Minibinder swaps against a Streptomyces acyl carrier protein

A phenylalanine projects from a helix in the middle of this site on the target, an acyl carrier protein from Streptomyces. A valine and a proline lie near the ring, and acidic residues follow it along the helix.

Target sequence: MTPSSLNAPKSLEETTSWIIGRVAYYVRLPAEEIAVDASLADYGLDSVYAFSLSADIEDEFGVTADPTLLWDFETVAALAEYLVNGGGQE

Starting minibinder, 78 residues: NEVMAATRMITKLRTVLGSDPSLAEIDRTLKEAAGLIENVVAALENGPPDPDRGLIMELIRPIMKLIRDLVDKQNAMQ

Modelled complex:
């Protein structure tokens, strides 16, 4: 028996929606106000929330989420593409 | 040295995160913890590359998770 169904990868759409939900939770905005191509810094995502999001990412995707990662991927869309491609697991 | 400096800062961070009697103290603790992690990250960006980065990440990861848990607790107390 294999637990492959427990590790099913998220689609880009699912990953994008998940990130939007977590950002909206931290910045206290409705999810529909989070634009996938706008800067996360514009929503007031300070370093406390960036570290919290990094922990969420590690738990949800099983990848390493270095705190500098979020600053390298300025937008939700960029982060979602990175995570769908395996988050640099090589 | 950057590894030893990062270890001391992270150890202090764990002590700070372990004391948390009120909502105002939670908020102050979160801001201090984030600042300490930012100092560690800045030291890594200005210091030598690998292998120290992997060790530091293993020290930072539990603190990132504690910060997230405290944010959730802070939000639930409202």
């Amino acid at each position: 028996m294999t637990p492959s169904s427990l590790n099913a990868p998220k689609s880009l759409e699912e990953t994008t929606s998940w990130i939007i939900g977590r950002v909206a939770y931290y910045v206290r905005l409705p999810a529909e106000e989070i634009a996938v191509d706008a800067s996360l810094a514009d929503y007031g995502l300070d370093s406390v929330y960036a570290f919290s999001l990094s922990a969420d990412i590690e738990d949800e995707f099983g990848v390493t989420a270095d705190p500098t990662l979020l600053w390298d991927f300025e937008t939700v869309a960029a982060l979602a593409e990175y995570l769908v491609n395996g988050g640099g697991q090589e | 040295n950057e590894v030893m400096a990062a270890t001391r800062m992270i150890t202090k961070l764990r002590t700070v995160l372990g004391s948390d009697p009120s909502l105002a103290e939670i908020d102050r603790t979160l801001k201090e913890a984030a600042g300490l992690i930012e100092n560690v990250v800045a030291a890594l960006e200005n210091g030598p590359p690998d292998p120290d980065r992997g060790l530091i990440m293993e020290l930072i990861r539990p603190i990132m998770k504690l910060i997230r848990d405290l944010v959730d607790k802070q939000n639930a107390m409202q």

Every structure and every change in binding described here is computed, not measured.

In the starting model, the target's Phe51 is surrounded by the binder's Ala34, Ile37 and Glu38 from helix 2, and Met64 and Ile67 from helix 3. Helix 3 also supplies salt bridges, from Arg61 to the target's Glu58, from Lys65 to its Asp59, and from Arg68 to its Asp56 and Asp59. Further along, the binder's Asp72 and Asn75 hydrogen-bond to the target's Tyr25. Each trial makes one or more swaps in the current lead, meaning the best binder so far, and is compared with it.

1. Judged against the current lead, Met64→Asn with Lys65→Glu confers greatly diminished predicted binding. In helix 3, Met64 rests against the target's Phe51, Ser54, Ala55 and Pro67, while Lys65 pairs with its Asp59. The variant cannot be placed reliably on the target. A polar amide in a hydrophobic patch and a negative charge facing an aspartate could both hurt, but their effects are not separated. Neither swap is kept.

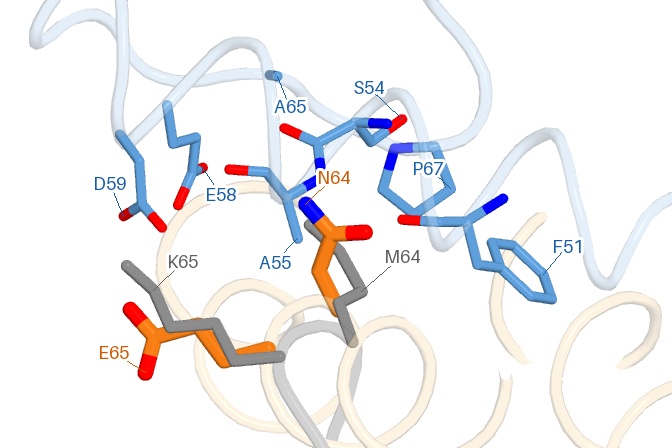
Met64→Asn and Lys65→Glu laid onto the earlier pose near the target's Phe51, Asp59 and Pro67, with old side chains gray, new ones orange and target residues blue. Dashes in these pictures mark polar contacts in a single prediction; the description keeps to bonds found in a majority of the models.

2. Predicted affinity class for Ala34→Phe: severely compromised. Ala34, in helix 2, fits against the target's Ser47, Val48 and Phe51, and the variant yields no trustworthy complex. There is probably too little room for a ring where a methyl group sat. Alanine stays.

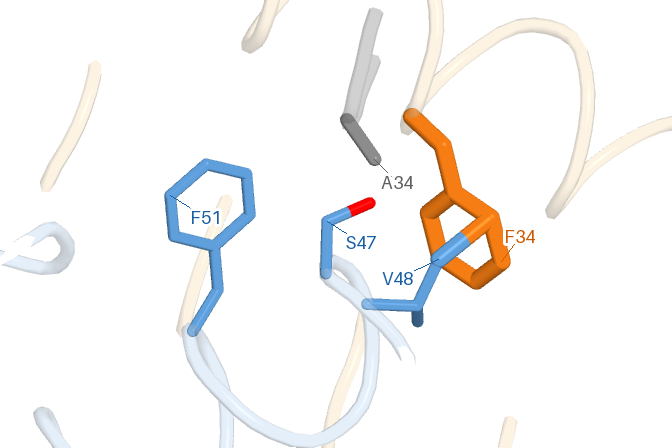
Ala34→Phe with the target's Ser47, Val48 and Phe51.

3. From what the model says, Arg61→Thr likely diminishes binding a great deal. Arg61 reaches from helix 3 to form a salt bridge with the target's Glu58, and the binder's placement becomes uncertain without it. Threonine is short, uncharged and less comfortable in a helix, any of which could contribute. The swap is dropped.

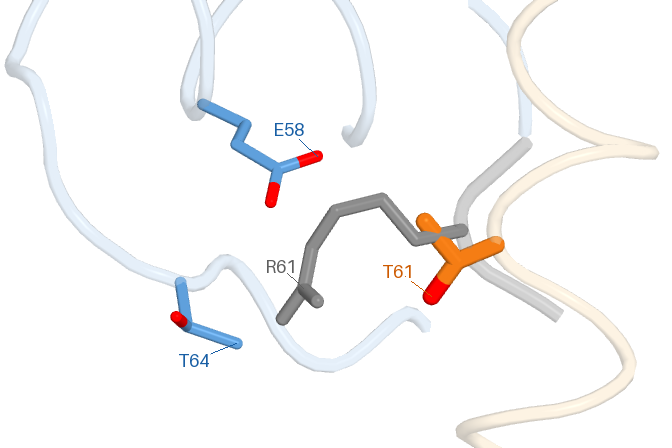
Arg61→Thr with the target's Glu58 and Thr64.

4. The binder is changed by Arg14→Lys. What follows for predicted binding is a large enhancement. Neither side chain at this helix 1 position keeps in contact with the target, but the interface adjusts elsewhere. The binder's Ile37 and Ile60 now meet the target's Pro67, and Arg61 reaches its Thr64. Meanwhile the binder's Ala34, Val41 and Met57 lose the target's Ser47, Thr68 and Asp66, respectively. Better seating around the proline may help, though the contacts do not explain how this conservative swap brings it about. The variant becomes the current lead.

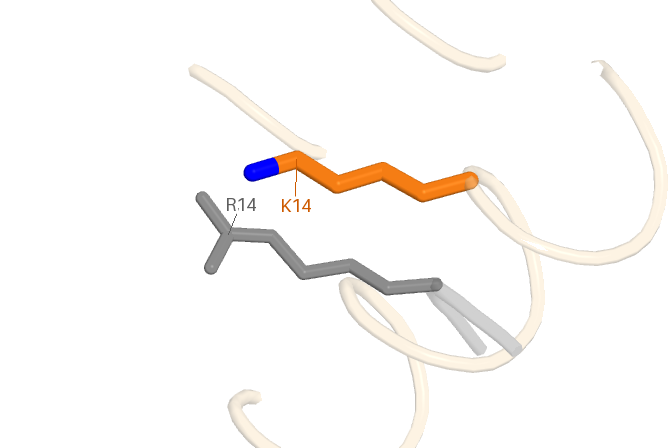
Arg14→Lys with the old binder laid onto the new pose and no target residue near enough to draw.

5. If we introduce Met64→Ile and Asn75→Gln, both in helix 3, what we expect is much looser binding. In the current lead, Met64 spans the target's Phe51, Ala65, Asp66 and Pro67, whereas isoleucine meets Phe51, Ala55 and Pro67. Gln75 loses the hydrogen bond to the target's Tyr25 but bonds to its Arg28 and Tyr26 backbone. The binder's Ala34 also leaves the target's Val48 and Phe51. Branched isoleucine may fit less well than flexible methionine, although either swap could be responsible. Both are discarded.

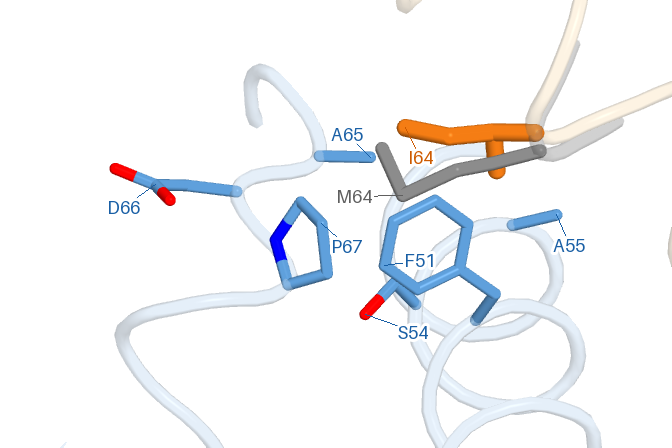
Met64→Ile with the target's Phe51, Ala55, Ala65, Asp66 and Pro67.

6. Compared with the current lead, Ile37→Met confers sharply diminished binding in the model. Ile37 lies between helix 2 and the target's Phe51 and Pro67, while methionine finds no lasting contact. The binder shifts, taking Leu30 and Ala34 off the target's Val48 and bringing its own Val16 onto it. A compact, branched side chain seems to hold this helix in place better than a long, flexible one. Isoleucine stays.

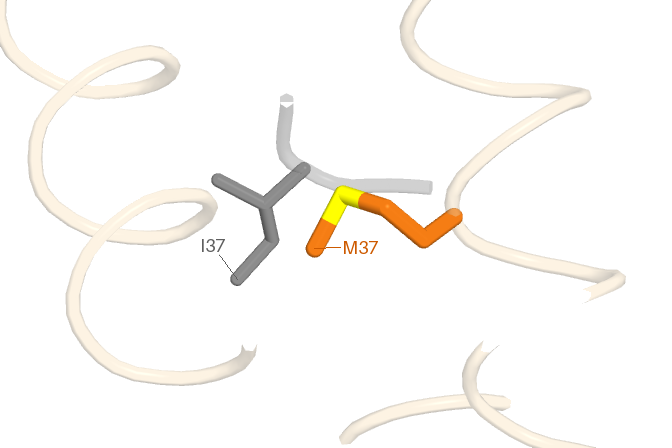
Ile37→Met with the old binder laid onto the new pose and no target residue within drawing range.

7. Predicted affinity class for Asp72→Phe: compromised. Near the end of helix 3, the aspartate's hydrogen bond to the target's Tyr25 gives way to ring packing against its Tyr25 and Tyr26. Elsewhere, the binder's Arg68 gains a hydrogen bond to the backbone of the target's Ala55, and Lys65 loses touch with that alanine. The bulky ring may sit awkwardly at this edge despite its new contacts. The swap is not kept.

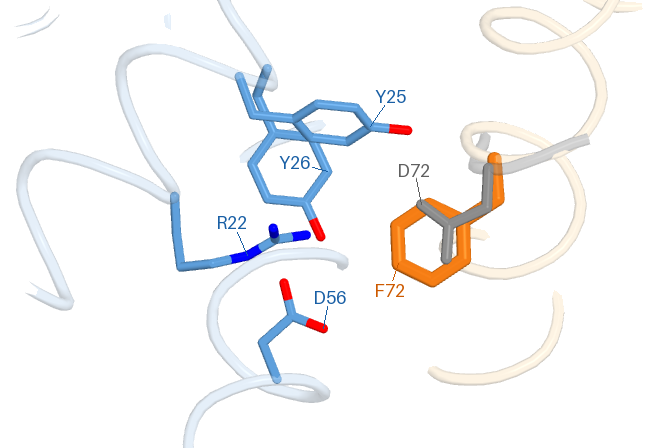
Asp72→Phe with the target's Arg22, Tyr25, Tyr26 and Asp56.

8. According to the model, Ile37→Val likely has little or no effect on binding. The shorter side chain keeps the target's Phe51 but no longer reaches its Pro67. Also on helix 2, Ala34 regains the target's Ser47 and Val41 loses its Trp71. Valine branches close to the backbone as isoleucine does, which may be why it is tolerated where methionine is not. The current lead is unchanged.

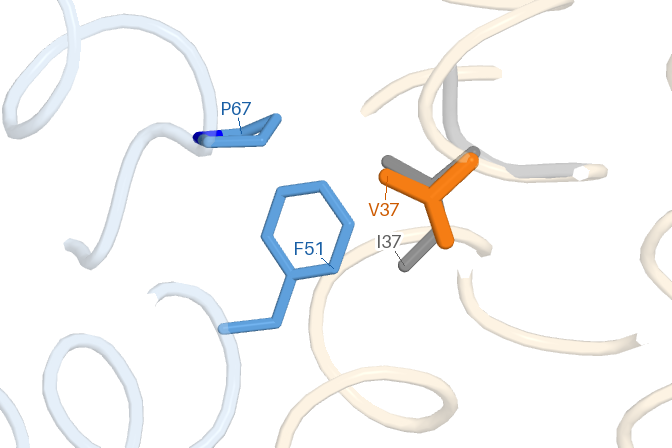
Ile37→Val with the target's Phe51 and Pro67.

9. The binder is changed by Met64→His, and what follows for computed binding is heavy impairment. Histidine retains the target's Phe51 and Pro67 but misses Ala65 and Asp66 in the target's loop. The binder's Ile37 also comes off that proline, and its Glu38 off the phenylalanine. A rigid, polar ring probably cannot follow this surface as methionine does. Met64 stays.

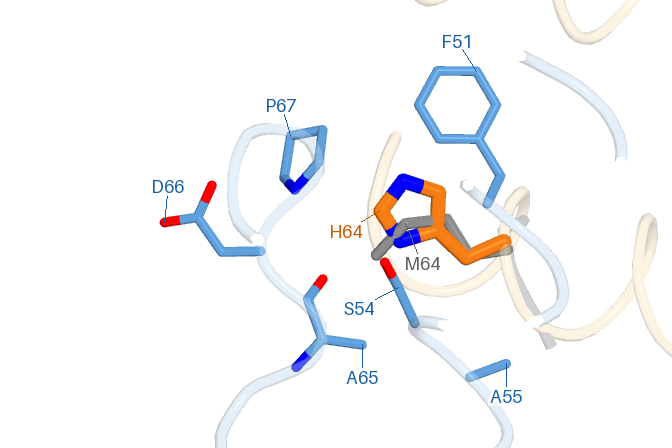
Met64→His with the target's Phe51, Ala65, Asp66 and Pro67.

10. If we introduce Met57→Glu and Arg61→Glu, the prediction is far looser binding. In helix 3 of the current lead, Met57 leans on the target's Pro67, and Arg61 pairs with its Glu58 and touches its Thr64. The model finds no dependable arrangement for the variant. Repulsion from the acidic target is a plausible cause, and trial 3 suggests that losing the arginine could be enough. Both swaps are dropped.

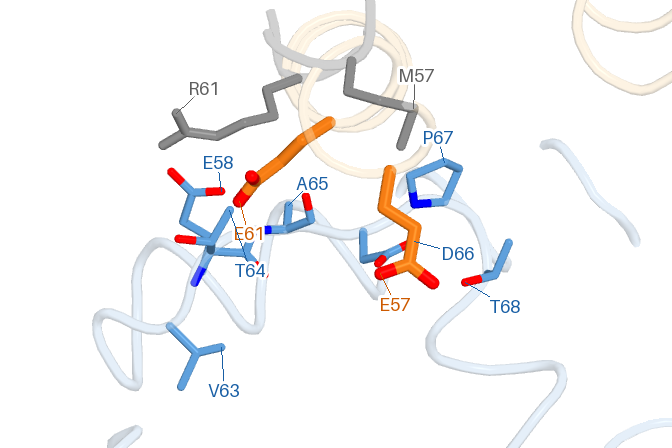
Met57→Glu and Arg61→Glu laid onto the earlier pose, with the target's Glu58, Thr64, Asp66 and Pro67.

11. Judged against the current lead, Lys65→Arg confers essentially no change in predicted binding. Arginine preserves the salt bridges from helix 3 to the target's Glu58 and Asp59, while giving up lysine's contact with its Ala55. The positive charge appears to matter more than the group that carries it. Lysine remains.

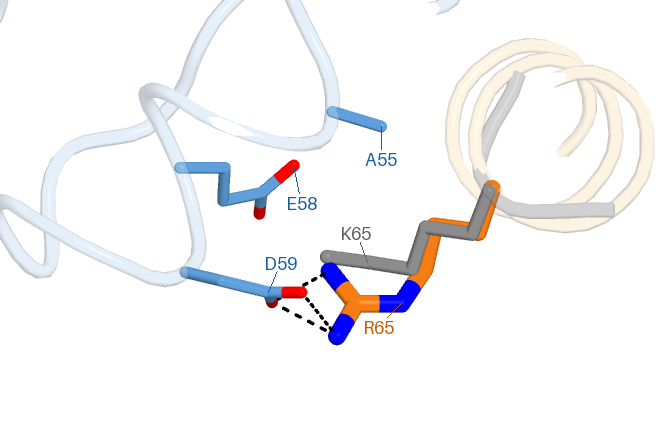
Lys65→Arg with the target's Ala55, Glu58 and Asp59.

12. Modelled affinity class for Leu30→Glu with Arg68→His: severely compromised. Leu30 in helix 2 covers the target's Val48. Arg68 in helix 3 lies along the target's Ser52 and Ala55 and forms salt bridges with its Asp56 and Asp59. The variant has no reliable position on the target. One swap puts a charge against a hydrophobic residue and the other substitutes a short, mostly neutral ring for a long cation, so either could account for the loss. Neither is kept.

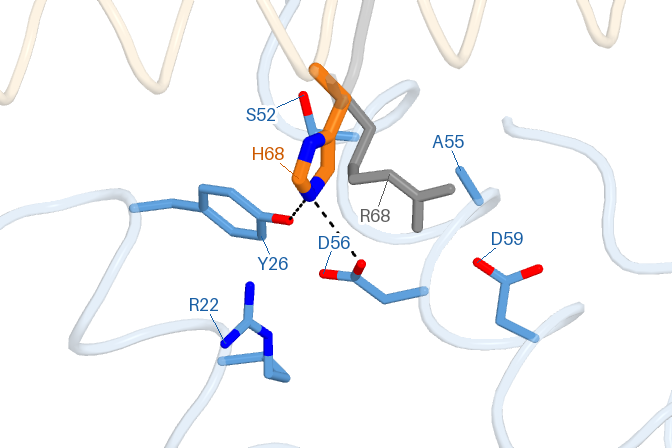
Arg68→His with the target's Ser52, Ala55, Asp56 and Asp59.

13. From what the model says, Glu38→Tyr with Lys65→Arg likely weakens binding greatly. Glu38, in helix 2, hydrogen-bonds to the target's Ser47 and rests on its Phe51, while tyrosine holds no stable contact. Arg65 keeps the salt bridges to the target's Glu58 and Asp59, but the binder's Ala34 leaves the target's Val48 and Phe51. Since Lys65→Arg alone is neutral, the tyrosine is the likelier cause, perhaps by unseating helix 2. Both swaps are discarded.

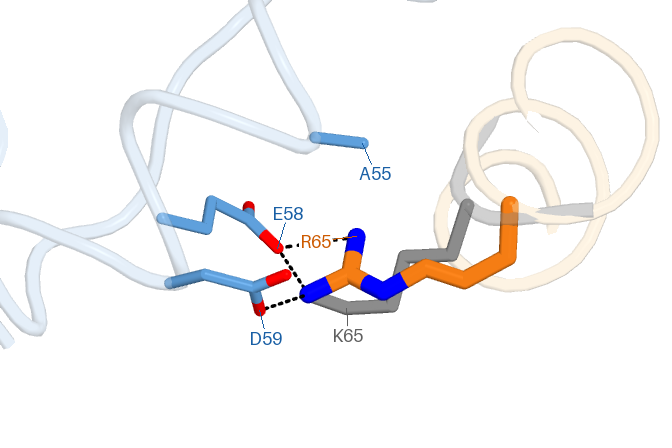
Lys65→Arg in this variant, with the target's Ala55, Glu58 and Asp59.

14. The binder is changed by Arg68→Leu. The predicted consequence is a large impairment of binding. Leucine offers hydrocarbon surface but cannot replace the salt bridges to the target's Asp56 and Asp59, and no convincing complex emerges. With position 68 changed alone, this points to a need for arginine's charge and reach. Arg68 stays.

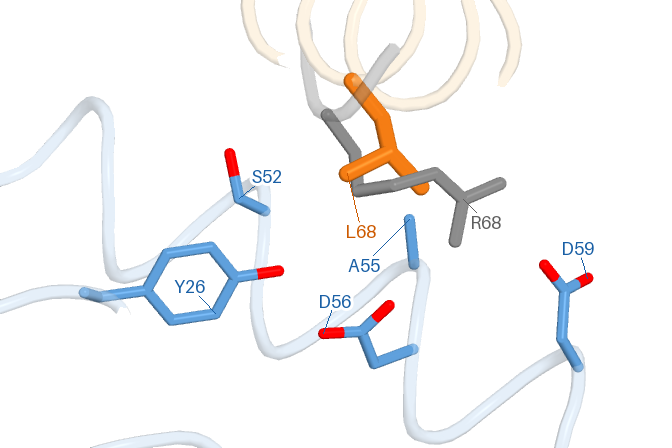
Arg68→Leu with the target's Tyr26, Ser52, Ala55, Asp56 and Asp59.

15. If we introduce Ala34→Gly, what we expect is roughly steady binding. Without its methyl group, this helix 2 position only grazes the target's Val48 and Phe51, and the binder's Ile67 also loses that ring. Read alongside trial 2, this suggests that being small matters more here than the packing alanine supplies. The current lead keeps alanine.

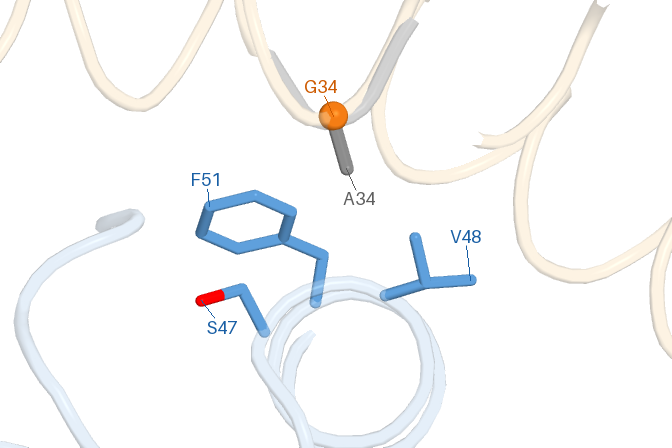
Ala34→Gly with the target's Ser47, Val48 and Phe51.

16. Relative to the current lead, Arg68→Asn with Gln78→Phe confers much weaker predicted binding. Gln78, at the binder's tail, only brushes the target's Arg28, whereas Arg68 pairs with the target's Asp56 and Asp59. The variant's placement is too uncertain to give contacts. A short, neutral residue at 68 is the likelier culprit given trial 14, although the phenylalanine is not tested alone. Neither swap is carried forward.

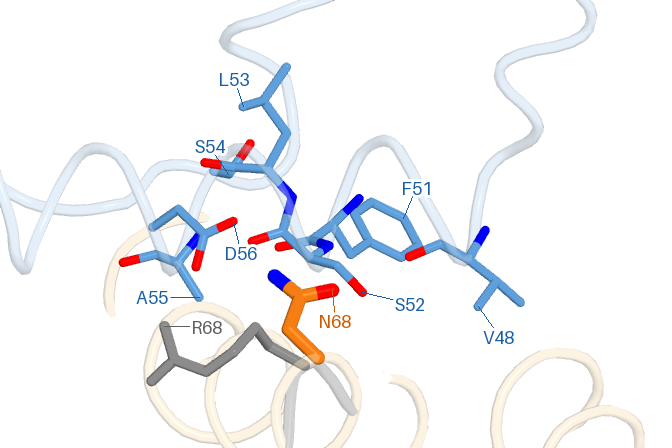
Arg68→Asn laid onto the earlier pose, with the target's Phe51, Ser52, Ala55 and Asp56.

17. Predicted affinity class for Ala43→Lys with Glu45→Lys: improved. Both positions are in helix 2, where Ala43 has no lasting target contact and Glu45 just skims the target's Thr68 and Trp71. Neither lysine settles against the target, though the binder's Glu38 gains contact with that tryptophan. Added positive charge may attract the acidic target at a distance, but direct contacts explain little and neither swap can be credited alone. The variant, still carrying Lys14, becomes the current lead.

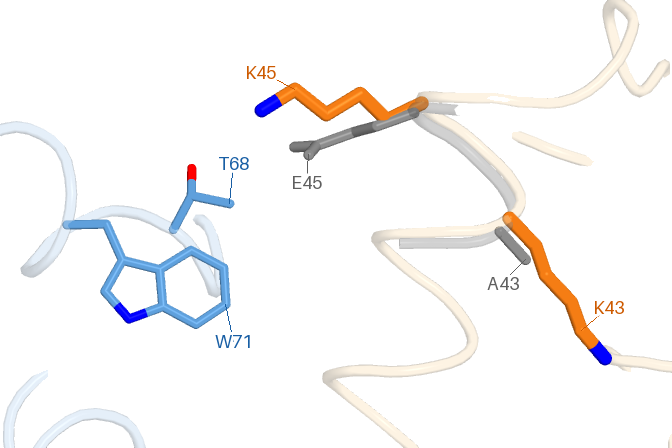
Ala43→Lys and Glu45→Lys with the target's Thr68 and Trp71.

18. By the model's account, Asp72→Leu likely leaves binding about the same. Leucine rests against the target's Tyr25 in place of the hydrogen bond, and the binder's Glu38 loses the target's Trp71. That hydrogen bond therefore looks replaceable, and the setback in trial 7 more probably reflects phenylalanine's size or shape. Aspartate stays.

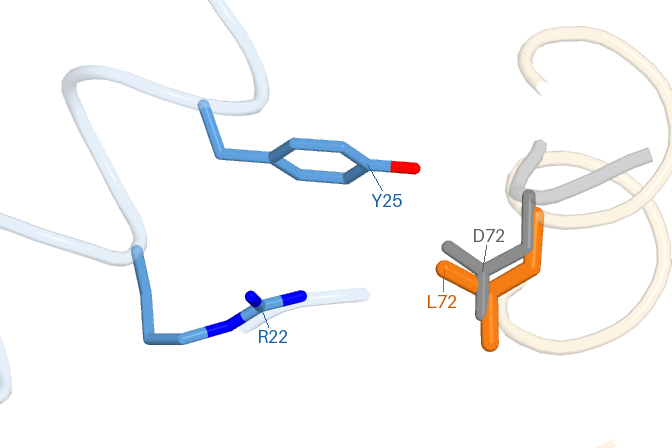
Asp72→Leu with the target's Arg22 and Tyr25.

The best design overall comes from trial 17 and carries Arg14→Lys, Ala43→Lys and Glu45→Lys. It is predicted to bind far better than the starting design, and its interface is modelled with confidence.

Final sequence: NEVMAATRMITKLKTVLGSDPSLAEIDRTLKEAAGLIENVVAKLKNGPPDPDRGLIMELIRPIMKLIRDLVDKQNAMQ

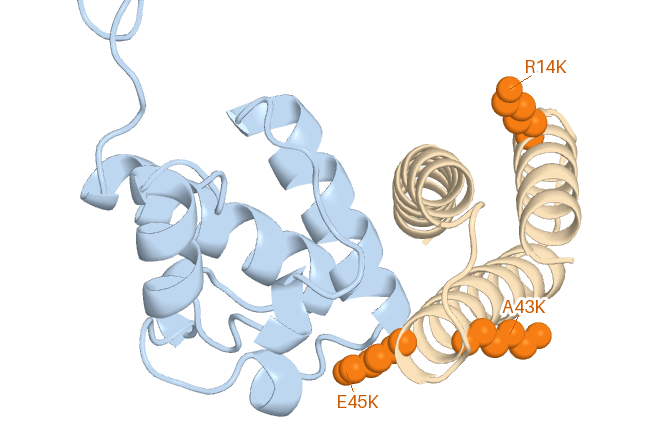
The whole final complex, with the target pale blue, the binder pale orange and the side chains from Arg14→Lys, Ala43→Lys and Glu45→Lys as orange spheres.

Against this target, the predictions favor a closely fitted hydrophobic patch over its Val48, Phe51 and Pro67. On the binder, that means alanine or glycine at 34, branched isoleucine or valine at 37, and flexible methionine at 64. Leu30 and the hydrogen-bonding Glu38 also look worth keeping, though each is changed only alongside another swap.

They also favor long, positive side chains facing the target's Asp56, Glu58 and Asp59: arginine at binder positions 61 and 68, and lysine or arginine at 65. At the edge, binder position 72 accepts aspartate or leucine. The predicted gains come from lysines outside the direct interface, at 14 and jointly at 43 and 45, so such positions deserve attention even when the mechanism is unclear.

The predictions disfavor phenylalanine at binder positions 34 and 72, methionine at 37, histidine at 64, and shorter, uncharged replacements for Arg61 or Arg68. New acidic residues on the binding face are probably best avoided too, although that evidence comes entirely from paired swaps.